# Designing a minibinder for a putative pre-16S rRNA nuclease

The target is the putative pre-16S rRNA nuclease of Haemophilus influenzae.

Target sequence: MGITALAFDFGTKSIGCAIGQSITGTAQALPAFKAQDGIPNWEAIEKCLKEWKPDVVIVGLPLNMDGTEQNLTLLARKFANRLQGRFGVNVHLQDERLTTTQARSEIFERGGFKALKKGKVDGISACLILESWFECTEY

Starting binder: SLAAFLQPDIERTRRDFRKLLDKIRKGEISNKRGVPQLVYVYTRAFQLGDDKSTERALAEIWATFARYEAEEAAQ

Folding the sequences together gives this model.
Amino acid sequence: MGITALAFDFGTKSIGCAIGQSITGTAQALPAFKAQDGIPNWEAIEKCLKEWKPDVVIVGLPLNMDGTEQNLTLLARKFANRLQGRFGVNVHLQDERLTTTQARSEIFERGGFKALKKGKVDGISACLILESWFECTEY
Amino acid sequence: SLAAFLQPDIERTRRDFRKLLDKIRKGEISNKRGVPQLVYVYTRAFQLGDDKSTERALAEIWATFARYEAEEAAQ
């Protein structure tokens, strides 16, 4: 039985979003949420959760390349905690380094550079987070 | 403030990007392997809201990808 998962790529000015199904293991970018100092319009987040009714919510964990945490990491954890506290959703954190080099290369060969030029990096990142979670997780 | 709280992250991210780019230019990392790693670090700059770094980083990623494409075409 498959599950629906919603992923967020936390950012201070924008929070990327993606939706996906475990059966296909694929993710689709959704419109990003505007943020001020990492705070989104929580009503917009709630509407998204009610629309998609995900079984799990994934928040990317933005680590340095060497795996160490940074202050941004703390803000991402805080965002995840607020999702759980406000909406009661089942939240998981995903190490953003766990997306393989090959998977990242394949996404960019599929037009990722075009999306980067359009300023849609957080949608791409949210898809990578979600697809990485599907690859790492047993259902 | 949030800006002060994140400034060390911004400086680390700028340093990490420069170090990675230097390795690619020295041939220690291929252009093909380098692009995804540059994008990873670029994502950190974007998340931090460091607009100046994200603009410069995108240009360097594009240049690195162009070199990879040229290498593939020559084979």
């Amino acid at each position: 039985m498959g599950i629906t998962a919603l992923a967020f790529d936390f950012g201070t000015k924008s929070i990327g979003c993606a939706i996906g199904q475990s059966i296909t293991g694929t993710a689709q970018a959704l419109p990003a949420f505007k943020a001020q100092d990492g705070i989104p319009n929580w009503e917009a987040i709630e509407k998204c959760l009610k629309e998609w009714k995900p079984d799990v919510v994934i928040v990317g964990l933005p680590l340095n390349m060497d795996g160490t945490e940074q202050n941004l990491t703390l803000l991402a954890r805080k965002f995840a905690n607020r999702l759980q506290g406000r909406f009661g959703v089942n939240v998981h954190l995903q190490d953003e380094r766990l997306t393989t080099t090959q998977a990242r290369s394949e996404i960019f060969e599929r037009g990722g550079f075009k999306a980067l030029k359009k300023g849609k990096v957080d949608g791409i990142s949210a898809c990578l987070i979600l697809e990485s979670w599907f690859e790492c997780t047993e259902y | 403030s949030l800006a002060a709280f994140l400034q060390p992250d911004i400086e680390r991210t700028r340093r990490d990007f420069r170090k990675l780019l230097d390795k690619i230019r020295k041939g220690e990392i291929s252009n093909k392997r380098g692009v995804p790693q540059l994008v990873y670090v670029y994502t950190r700059a974007f998340q931090l809201g460091d607009d100046k770094s994200t603009e410069r980083a995108l240009a360097e990623i594009w240049a690195t990808f162009a070199r990879y494409e040229a290498e593939e075409a020559a084979q």

Every structure here is predicted, and every outcome rests on a computed score for the interface, with no experiment to confirm it.

## Trial 1

Problem: What does Leu6His do in the binder's first helix?

Solution: It is far inferior by the score, so the starting design remains the running best. Leu6 rests against target Asn71, Leu72 and Leu75, whereas histidine only grazes Asn71 and Leu72. Binder Val41 also loses target Met65. A polar ring probably suits this leucine-lined patch poorly.

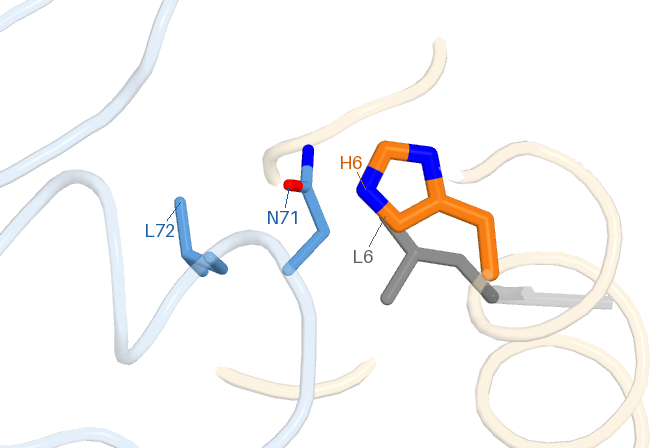
Leu6His near target Asn71 and Leu72, with the old binder laid onto the new pose, the old side chain gray, the new one orange and target residues blue. Dashes in these pictures mark polar contacts in a single prediction; a bond that most other predictions lack is treated as absent in the text.

## Trial 2

Problem: How does Val39Met fare in the second helix?

Solution: The score is about level, and the swap is dropped. Valine skims target Phe108 and Leu116. The longer methionine settles against Phe108, and binder Tyr40 gains target Thr100, but the added contact brings no predicted benefit.

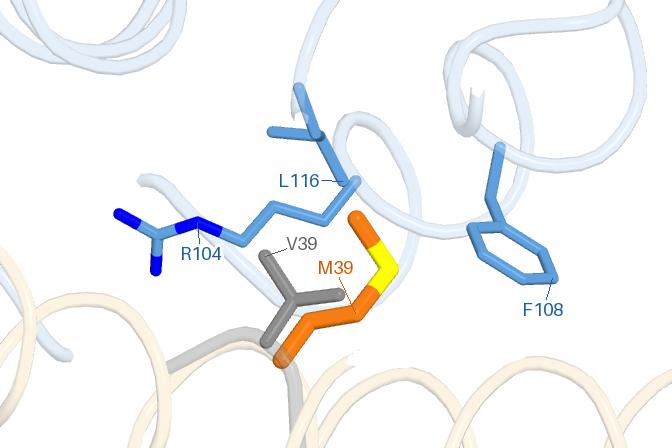
Val39Met with target Arg104, Phe108 and Leu116.

## Trial 3

Problem: What follows from Ile61Val in the third helix?

Solution: The two designs roughly tie, and Ile61 stays. Both branched, nonpolar side chains lie against target Phe113, so isoleucine's extra carbon seems dispensable.

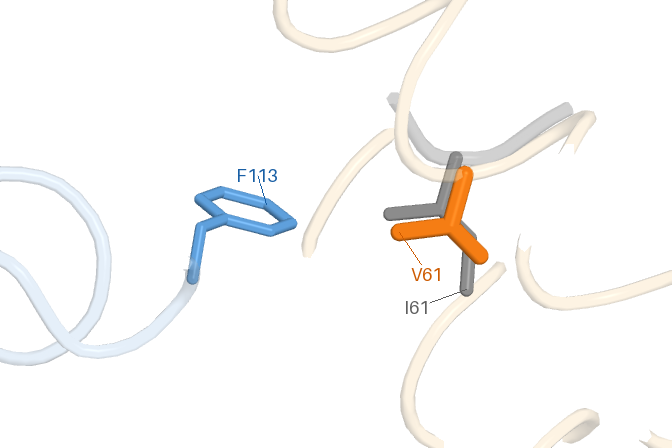
Ile61Val beside target Phe113.

## Trial 4

Problem: How does Ala3Glu+Gln37Leu+Trp62Tyr, one swap in each helix, compare with the running best?

Solution: It is superior by the score and becomes the running best. Tyr62 trades tryptophan's contacts with target Phe113 and Lys117 for Leu116, lying against it and hydrogen bonding to its backbone. Leu37 gives up glutamine's contact with target Met65 and just brushes Thr100. Position 3 has no lasting contact in either form.

Elsewhere, binder Leu2 gains target Thr12 and binder Arg44 bonds to the target Leu63 backbone, while binder Val41 and Phe46 lose target Met65 and Asp122, respectively. No single swap can be credited.

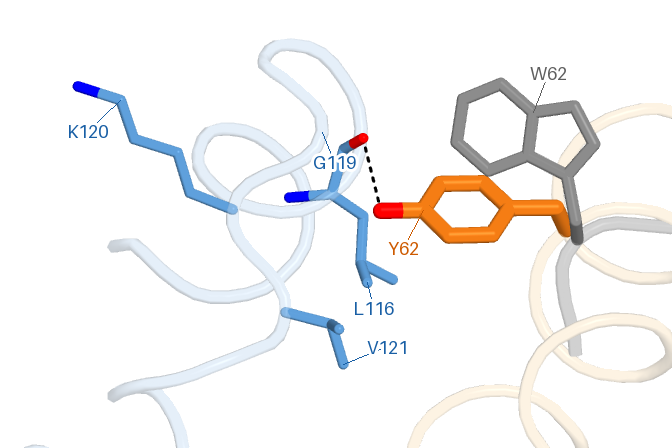
Trp62Tyr with target Leu116, Gly119, Lys120 and Val121, the old binder laid onto the new pose.

## Trial 5

Problem: What happens with Phe46Lys in the second helix?

Solution: By the score the result is superior, and Lys46 is carried forward in the new running best. Phenylalanine leans on target Ser14, while lysine forms a salt bridge with target Asp122. This swap comes alone, and the likely reason for the gain is that a positive charge complements the nearby acid as an aromatic ring cannot.

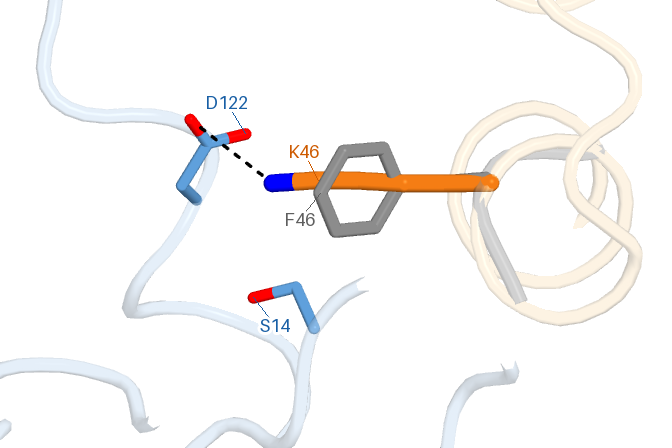
Phe46Lys with target Ser14 and Asp122.

## Trial 6

Problem: Where does Phe5Trp+Val39Ala+Tyr42Glu leave the design?

Solution: It ends up far inferior by the score and is discarded. In the running best, Phe5 touches target Asn71 and Leu75, Val39 meets target Phe108, and Tyr42 lies on target Val121 while hydrogen bonding to Asp122. The variant cannot be placed reliably on the target, so its contacts are unknown. Glu42 might repel Asp122, but any of the swaps could be responsible.

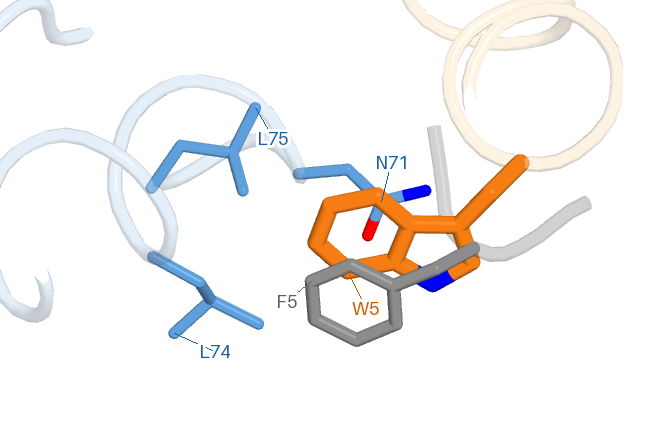
Phe5Trp with target Asn71, Leu74 and Leu75.

## Trial 7

Problem: What is the effect of Pro36Tyr+Tyr42Met+Phe65Glu, across the second and third helices?

Solution: The score rates it inferior, and it is set aside. Position 36 moves from target Phe108 to Arg104. Met42 touches target Leu116 and Val121 but lacks tyrosine's bond to Asp122. Glu65 keeps target Phe113 while losing Leu116 and Lys117.

Binder Lys46 gains a salt bridge to target Asp9, but binder Lys32 loses its bridge to target Glu109, and binder Val35 leaves Phe108. Poorer coverage of this nonpolar face may contribute.

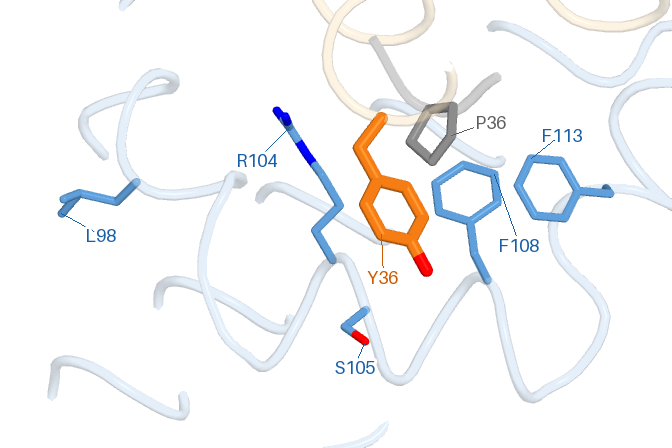
Pro36Tyr with target Leu98, Arg104, Ser105, Phe108 and Phe113.

## Trial 8

Problem: Does Leu37Tyr make a difference in the second helix?

Solution: The score hardly moves, so Leu37 remains. Leucine only brushes target Thr99, and tyrosine finds no stable partner. The position appears peripheral.

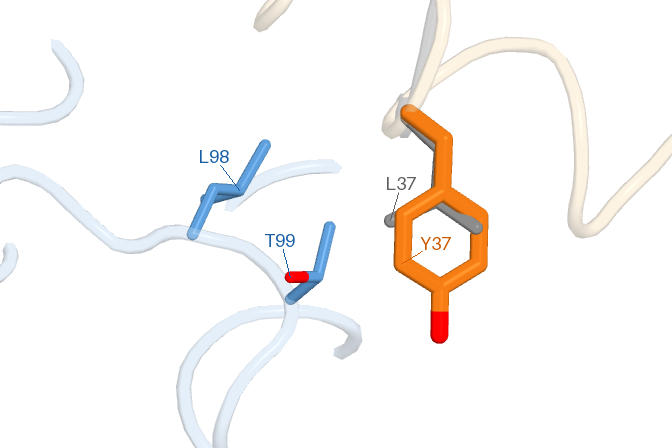
Leu37Tyr near target Leu98 and Thr99.

## Trial 9

Problem: How does the third helix respond to Arg56Glu+Leu58Glu+Tyr62Phe?

Solution: The variant is about even with the running best and is not kept. Position 56 has no steady contact either way, and Glu58 touches target Val121 as leucine does. Phe62 lacks the hydroxyl that bonds to the target Leu116 backbone, but lies against Leu116, Gly119 and Val121. Binder Gln47 loses part of its bonding to target Thr12. These changes are either minor or offset one another.

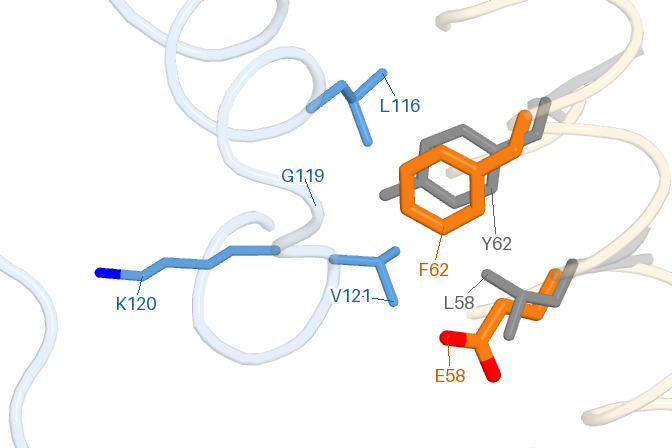
Tyr62Phe and Leu58Glu with target Leu116, Gly119, Lys120 and Val121.

## Trial 10

Problem: What comes of Tyr42Glu+Gln47Arg+Glu69Gln, in the second and third helices?

Solution: This set is far inferior by the score, and the running best stands. Glu42 loses target Val121 and Asp122, and neutral Gln69 gives up the salt bridge to target Lys117. Arg47 replaces glutamine's hydrogen bonds to target Asp9 and Glu96 with salt bridges and also bonds to Ser125.

Meanwhile, binder Arg44 loses its own bridge to Glu96, perhaps through competition with Arg47, and binder Tyr40 leaves target Met65. New salt bridges need not pay off when existing ones disappear.

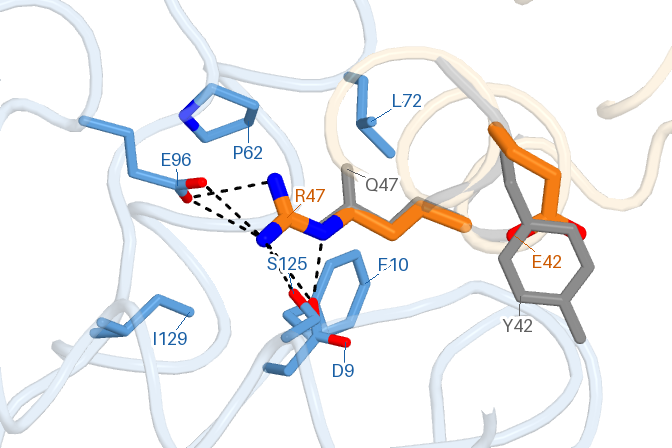
Gln47Arg and Tyr42Glu with target Asp9, Phe10, Pro62, Leu72, Glu96, Ser125 and Ile129.

## Trial 11

Problem: How does Leu6Ile+Pro8Ala+Arg44His perform in the first two helices?

Solution: It proves inferior by the score and is dropped. Ile6 only skims target Asn71, Leu72 and Leu75, which leucine meets firmly, and Ala8 loses proline's faint touch on Asn71. Arg44 lies along target Pro62, bonds to the Leu63 backbone and pairs with Glu96; histidine instead bonds to target Gln70. It probably lacks the reach and charge for arginine's role, though Ile6 may also cost something.

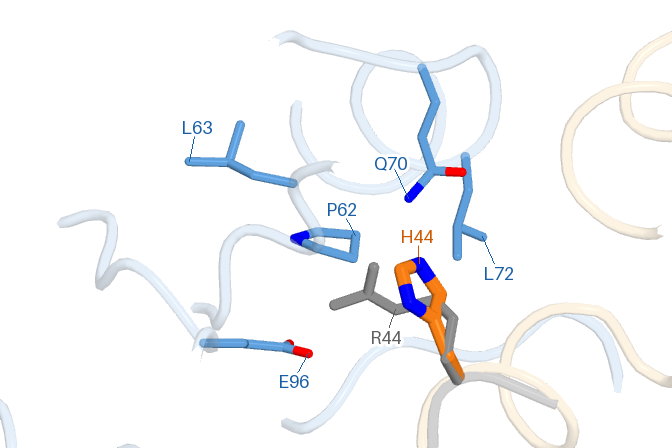
Arg44His with target Pro62, Leu63, Gln70, Leu72 and Glu96.

## Trial 12

Problem: What about Val39Ala+Arg44Gly+Ile61Trp, in the second and third helices?

Solution: The design is far inferior by the score, and none of these swaps is kept. Ala39 still meets target Phe108, and Trp61 shifts from target Leu116 to Phe108 and Phe113. Gly44 loses all of arginine's contacts and may also loosen the helix. Binder Lys32 and Tyr42 lose their links to target Glu109 and Asp122, respectively. Removing Arg44 is a plausible cause, but it is not tested alone.

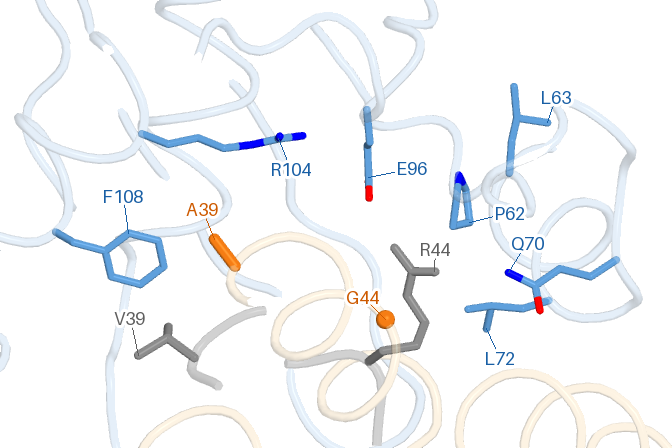
Arg44Gly and Val39Ala with target Pro62, Leu63, Gln70, Leu72, Glu96, Arg104 and Phe108.

## Trial 13

Problem: What does Phe5His change in the first helix?

Solution: By the score it is roughly a draw, and Phe5 stays. Histidine loses target Leu75 but still lies against target Asn71, and the binder backbone keeps its bond to that residue. The Leu75 contact therefore seems optional here.

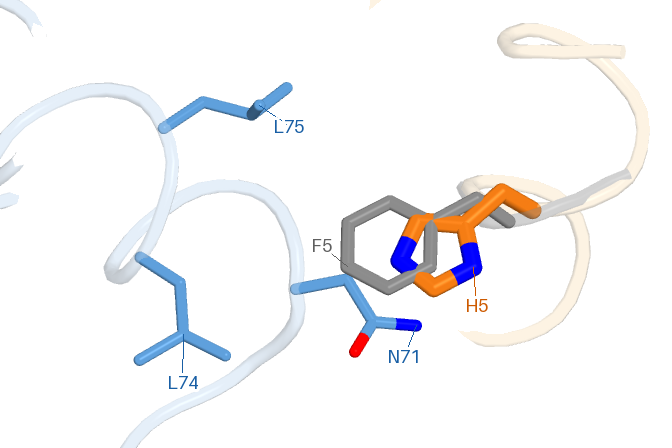
Phe5His with target Asn71, Leu74 and Leu75.

## Trial 14

Problem: How does Phe5Asn+Tyr42Phe+Gln47Asn measure up?

Solution: It is inferior by the score and goes no further. Asn5 retains only the backbone bond to target Asn71. Phe42 keeps target Val121 but cannot hydrogen bond to Asp122. Asn47 holds target Asp9 and Thr12 and gains Phe10, yet loses Glu96 and Leu72, presumably because it is shorter than glutamine. Each swap removes something, so the cost cannot be assigned to one.

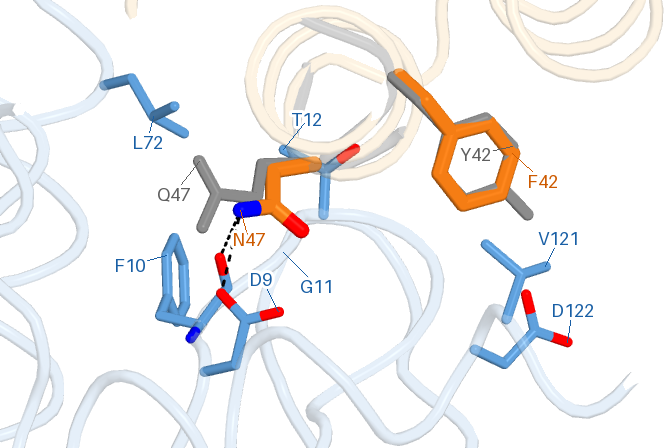
Gln47Asn and Tyr42Phe with target Asp9, Phe10, Gly11, Thr12, Leu72, Val121 and Asp122.

## Trial 15

Problem: What results from Leu6Phe+Asp51Ser+Tyr62Ala, in the first and third helices?

Solution: The score marks it as inferior, leaving the running best unchanged. Phe6 keeps leucine's partners and adds target Thr12, which binder Leu2 loses. Ser51 forfeits the salt bridge to target Lys13, and Ala62 no longer reaches target Leu116. These losses may explain the decline, leaving the effect of Phe6 uncertain.

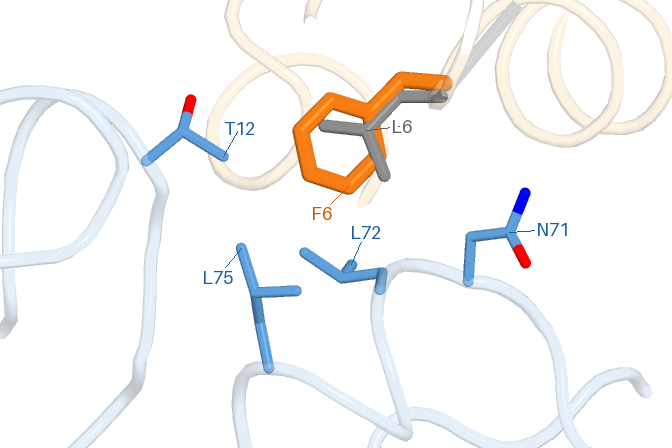
Leu6Phe with target Thr12, Asn71, Leu72 and Leu75.

## Trial 16

Problem: How do the first two helices take Asp9Glu+Pro36Gln+Leu37Val?

Solution: The outcome is essentially level, and the swaps are not adopted. Binder Glu9 preserves aspartate's hydrogen bonds to the backbone of target Asn71 and Leu72. Gln36 keeps target Phe108, adds Phe113 and bonds to Ser105, while Val37 has no lasting contact. Binder Arg12 and Val35 lose target Asn64 and Phe108, respectively, so gains and losses may cancel.

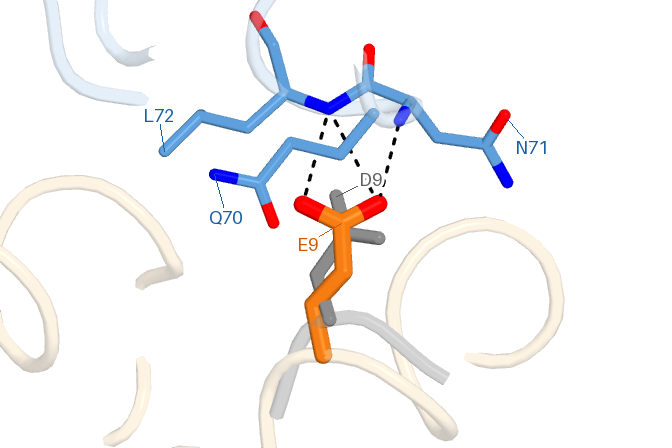
Binder Asp9Glu with target Gln70, Asn71 and Leu72.

## Trial 17

Problem: What does Leu2Tyr+Pro36Ile+Gln47Leu do in the first two helices?

Solution: It comes out far inferior by the score and is discarded. Tyr2 adds target Leu75 to its contacts, and Ile36 adds target Ser105 and Phe113. Leu47 stays beside target Asp9 but loses glutamine's hydrogen bonds to it and to Glu96. A nonpolar side chain that leaves these acids without its bonds is the likeliest cause, although the swap is not isolated.

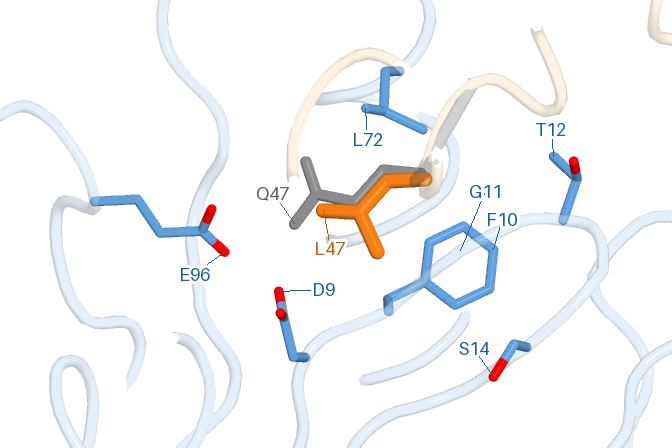
Gln47Leu with target Asp9, Phe10, Gly11, Thr12, Ser14, Leu72 and Glu96.

## Trial 18

Problem: What does Tyr62Phe do on its own?

Solution: The score is about unchanged, and Tyr62 stays. Phenylalanine loses the bond to the target Leu116 backbone but still lies against that residue and also touches Gly119. As in trial 9, the ring appears sufficient without its hydroxyl.

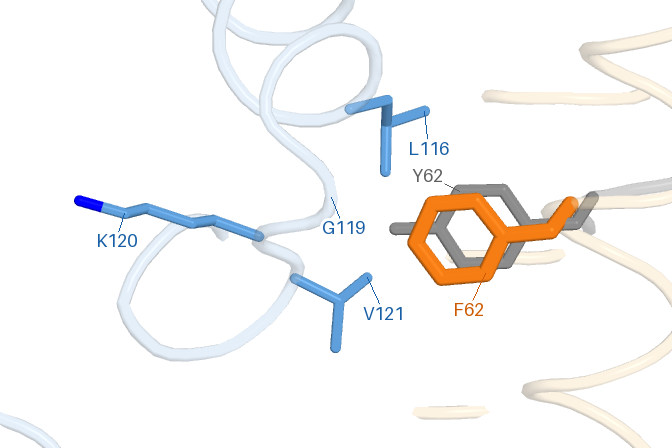
Tyr62Phe with target Leu116, Gly119, Lys120 and Val121.

## Trial 19

Problem: How does Lys32Arg compare, early in the second helix?

Solution: It is on a par with the running best, which keeps Lys32. Both side chains form a salt bridge with target Glu109, so either positive group seems to serve.

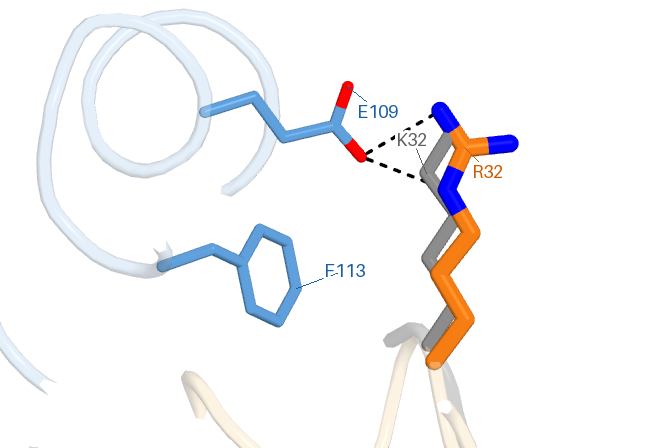
Lys32Arg with target Glu109 and Phe113.

## The overall best and what the target wants

The overall best comes from trial 5 and carries Ala3Glu+Gln37Leu+Phe46Lys+Trp62Tyr. It is far superior to the starting design by the score, and its interface is predicted with confidence.

Final binder: SLEAFLQPDIERTRRDFRKLLDKIRKGEISNKRGVPLLVYVYTRAKQLGDDKSTERALAEIYATFARYEAEEAAQ

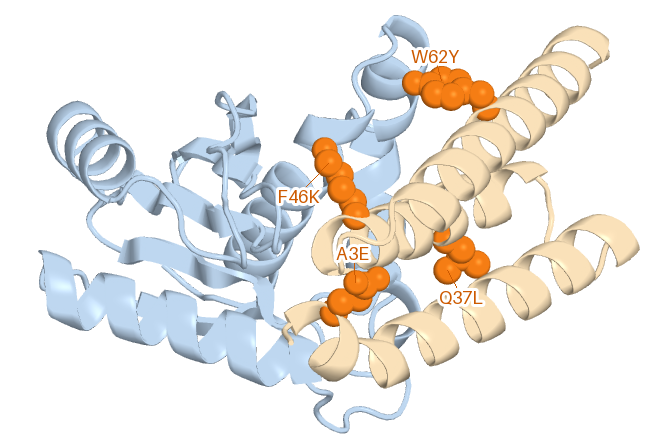
The whole final complex, with the target pale blue, the binder pale orange and side chains that differ from the start as orange spheres.

The predictions favor a second helix that meets the target's acids with polar or positive side chains. The clearest case is binder Lys46 against target Asp122. Trials with several swaps also support binder Gln47 bonding to target Asp9 and Glu96, Arg44 pairing with Glu96, and Tyr42 spanning Val121 and Asp122.

On either side, they favor nonpolar coverage: binder Leu6 on target Leu72 and Leu75, an aromatic ring at binder position 62 on target Leu116, and probably binder Phe65 across target Phe113 and Leu116. Salt bridges from binder Lys32, Asp51 and Glu69 to target Glu109, Lys13 and Lys117, respectively, complete the modelled interface, though their individual worth is untested. Binder positions 5, 37, 39 and 61 tolerate the single swaps tried.

The predictions argue most directly against histidine at binder position 6. With less certainty, they also argue against glutamate at 42, shortening Arg44, and replacing Gln47 with leucine, asparagine or arginine. Extra contacts elsewhere do not rescue the designs that disturb these central residues.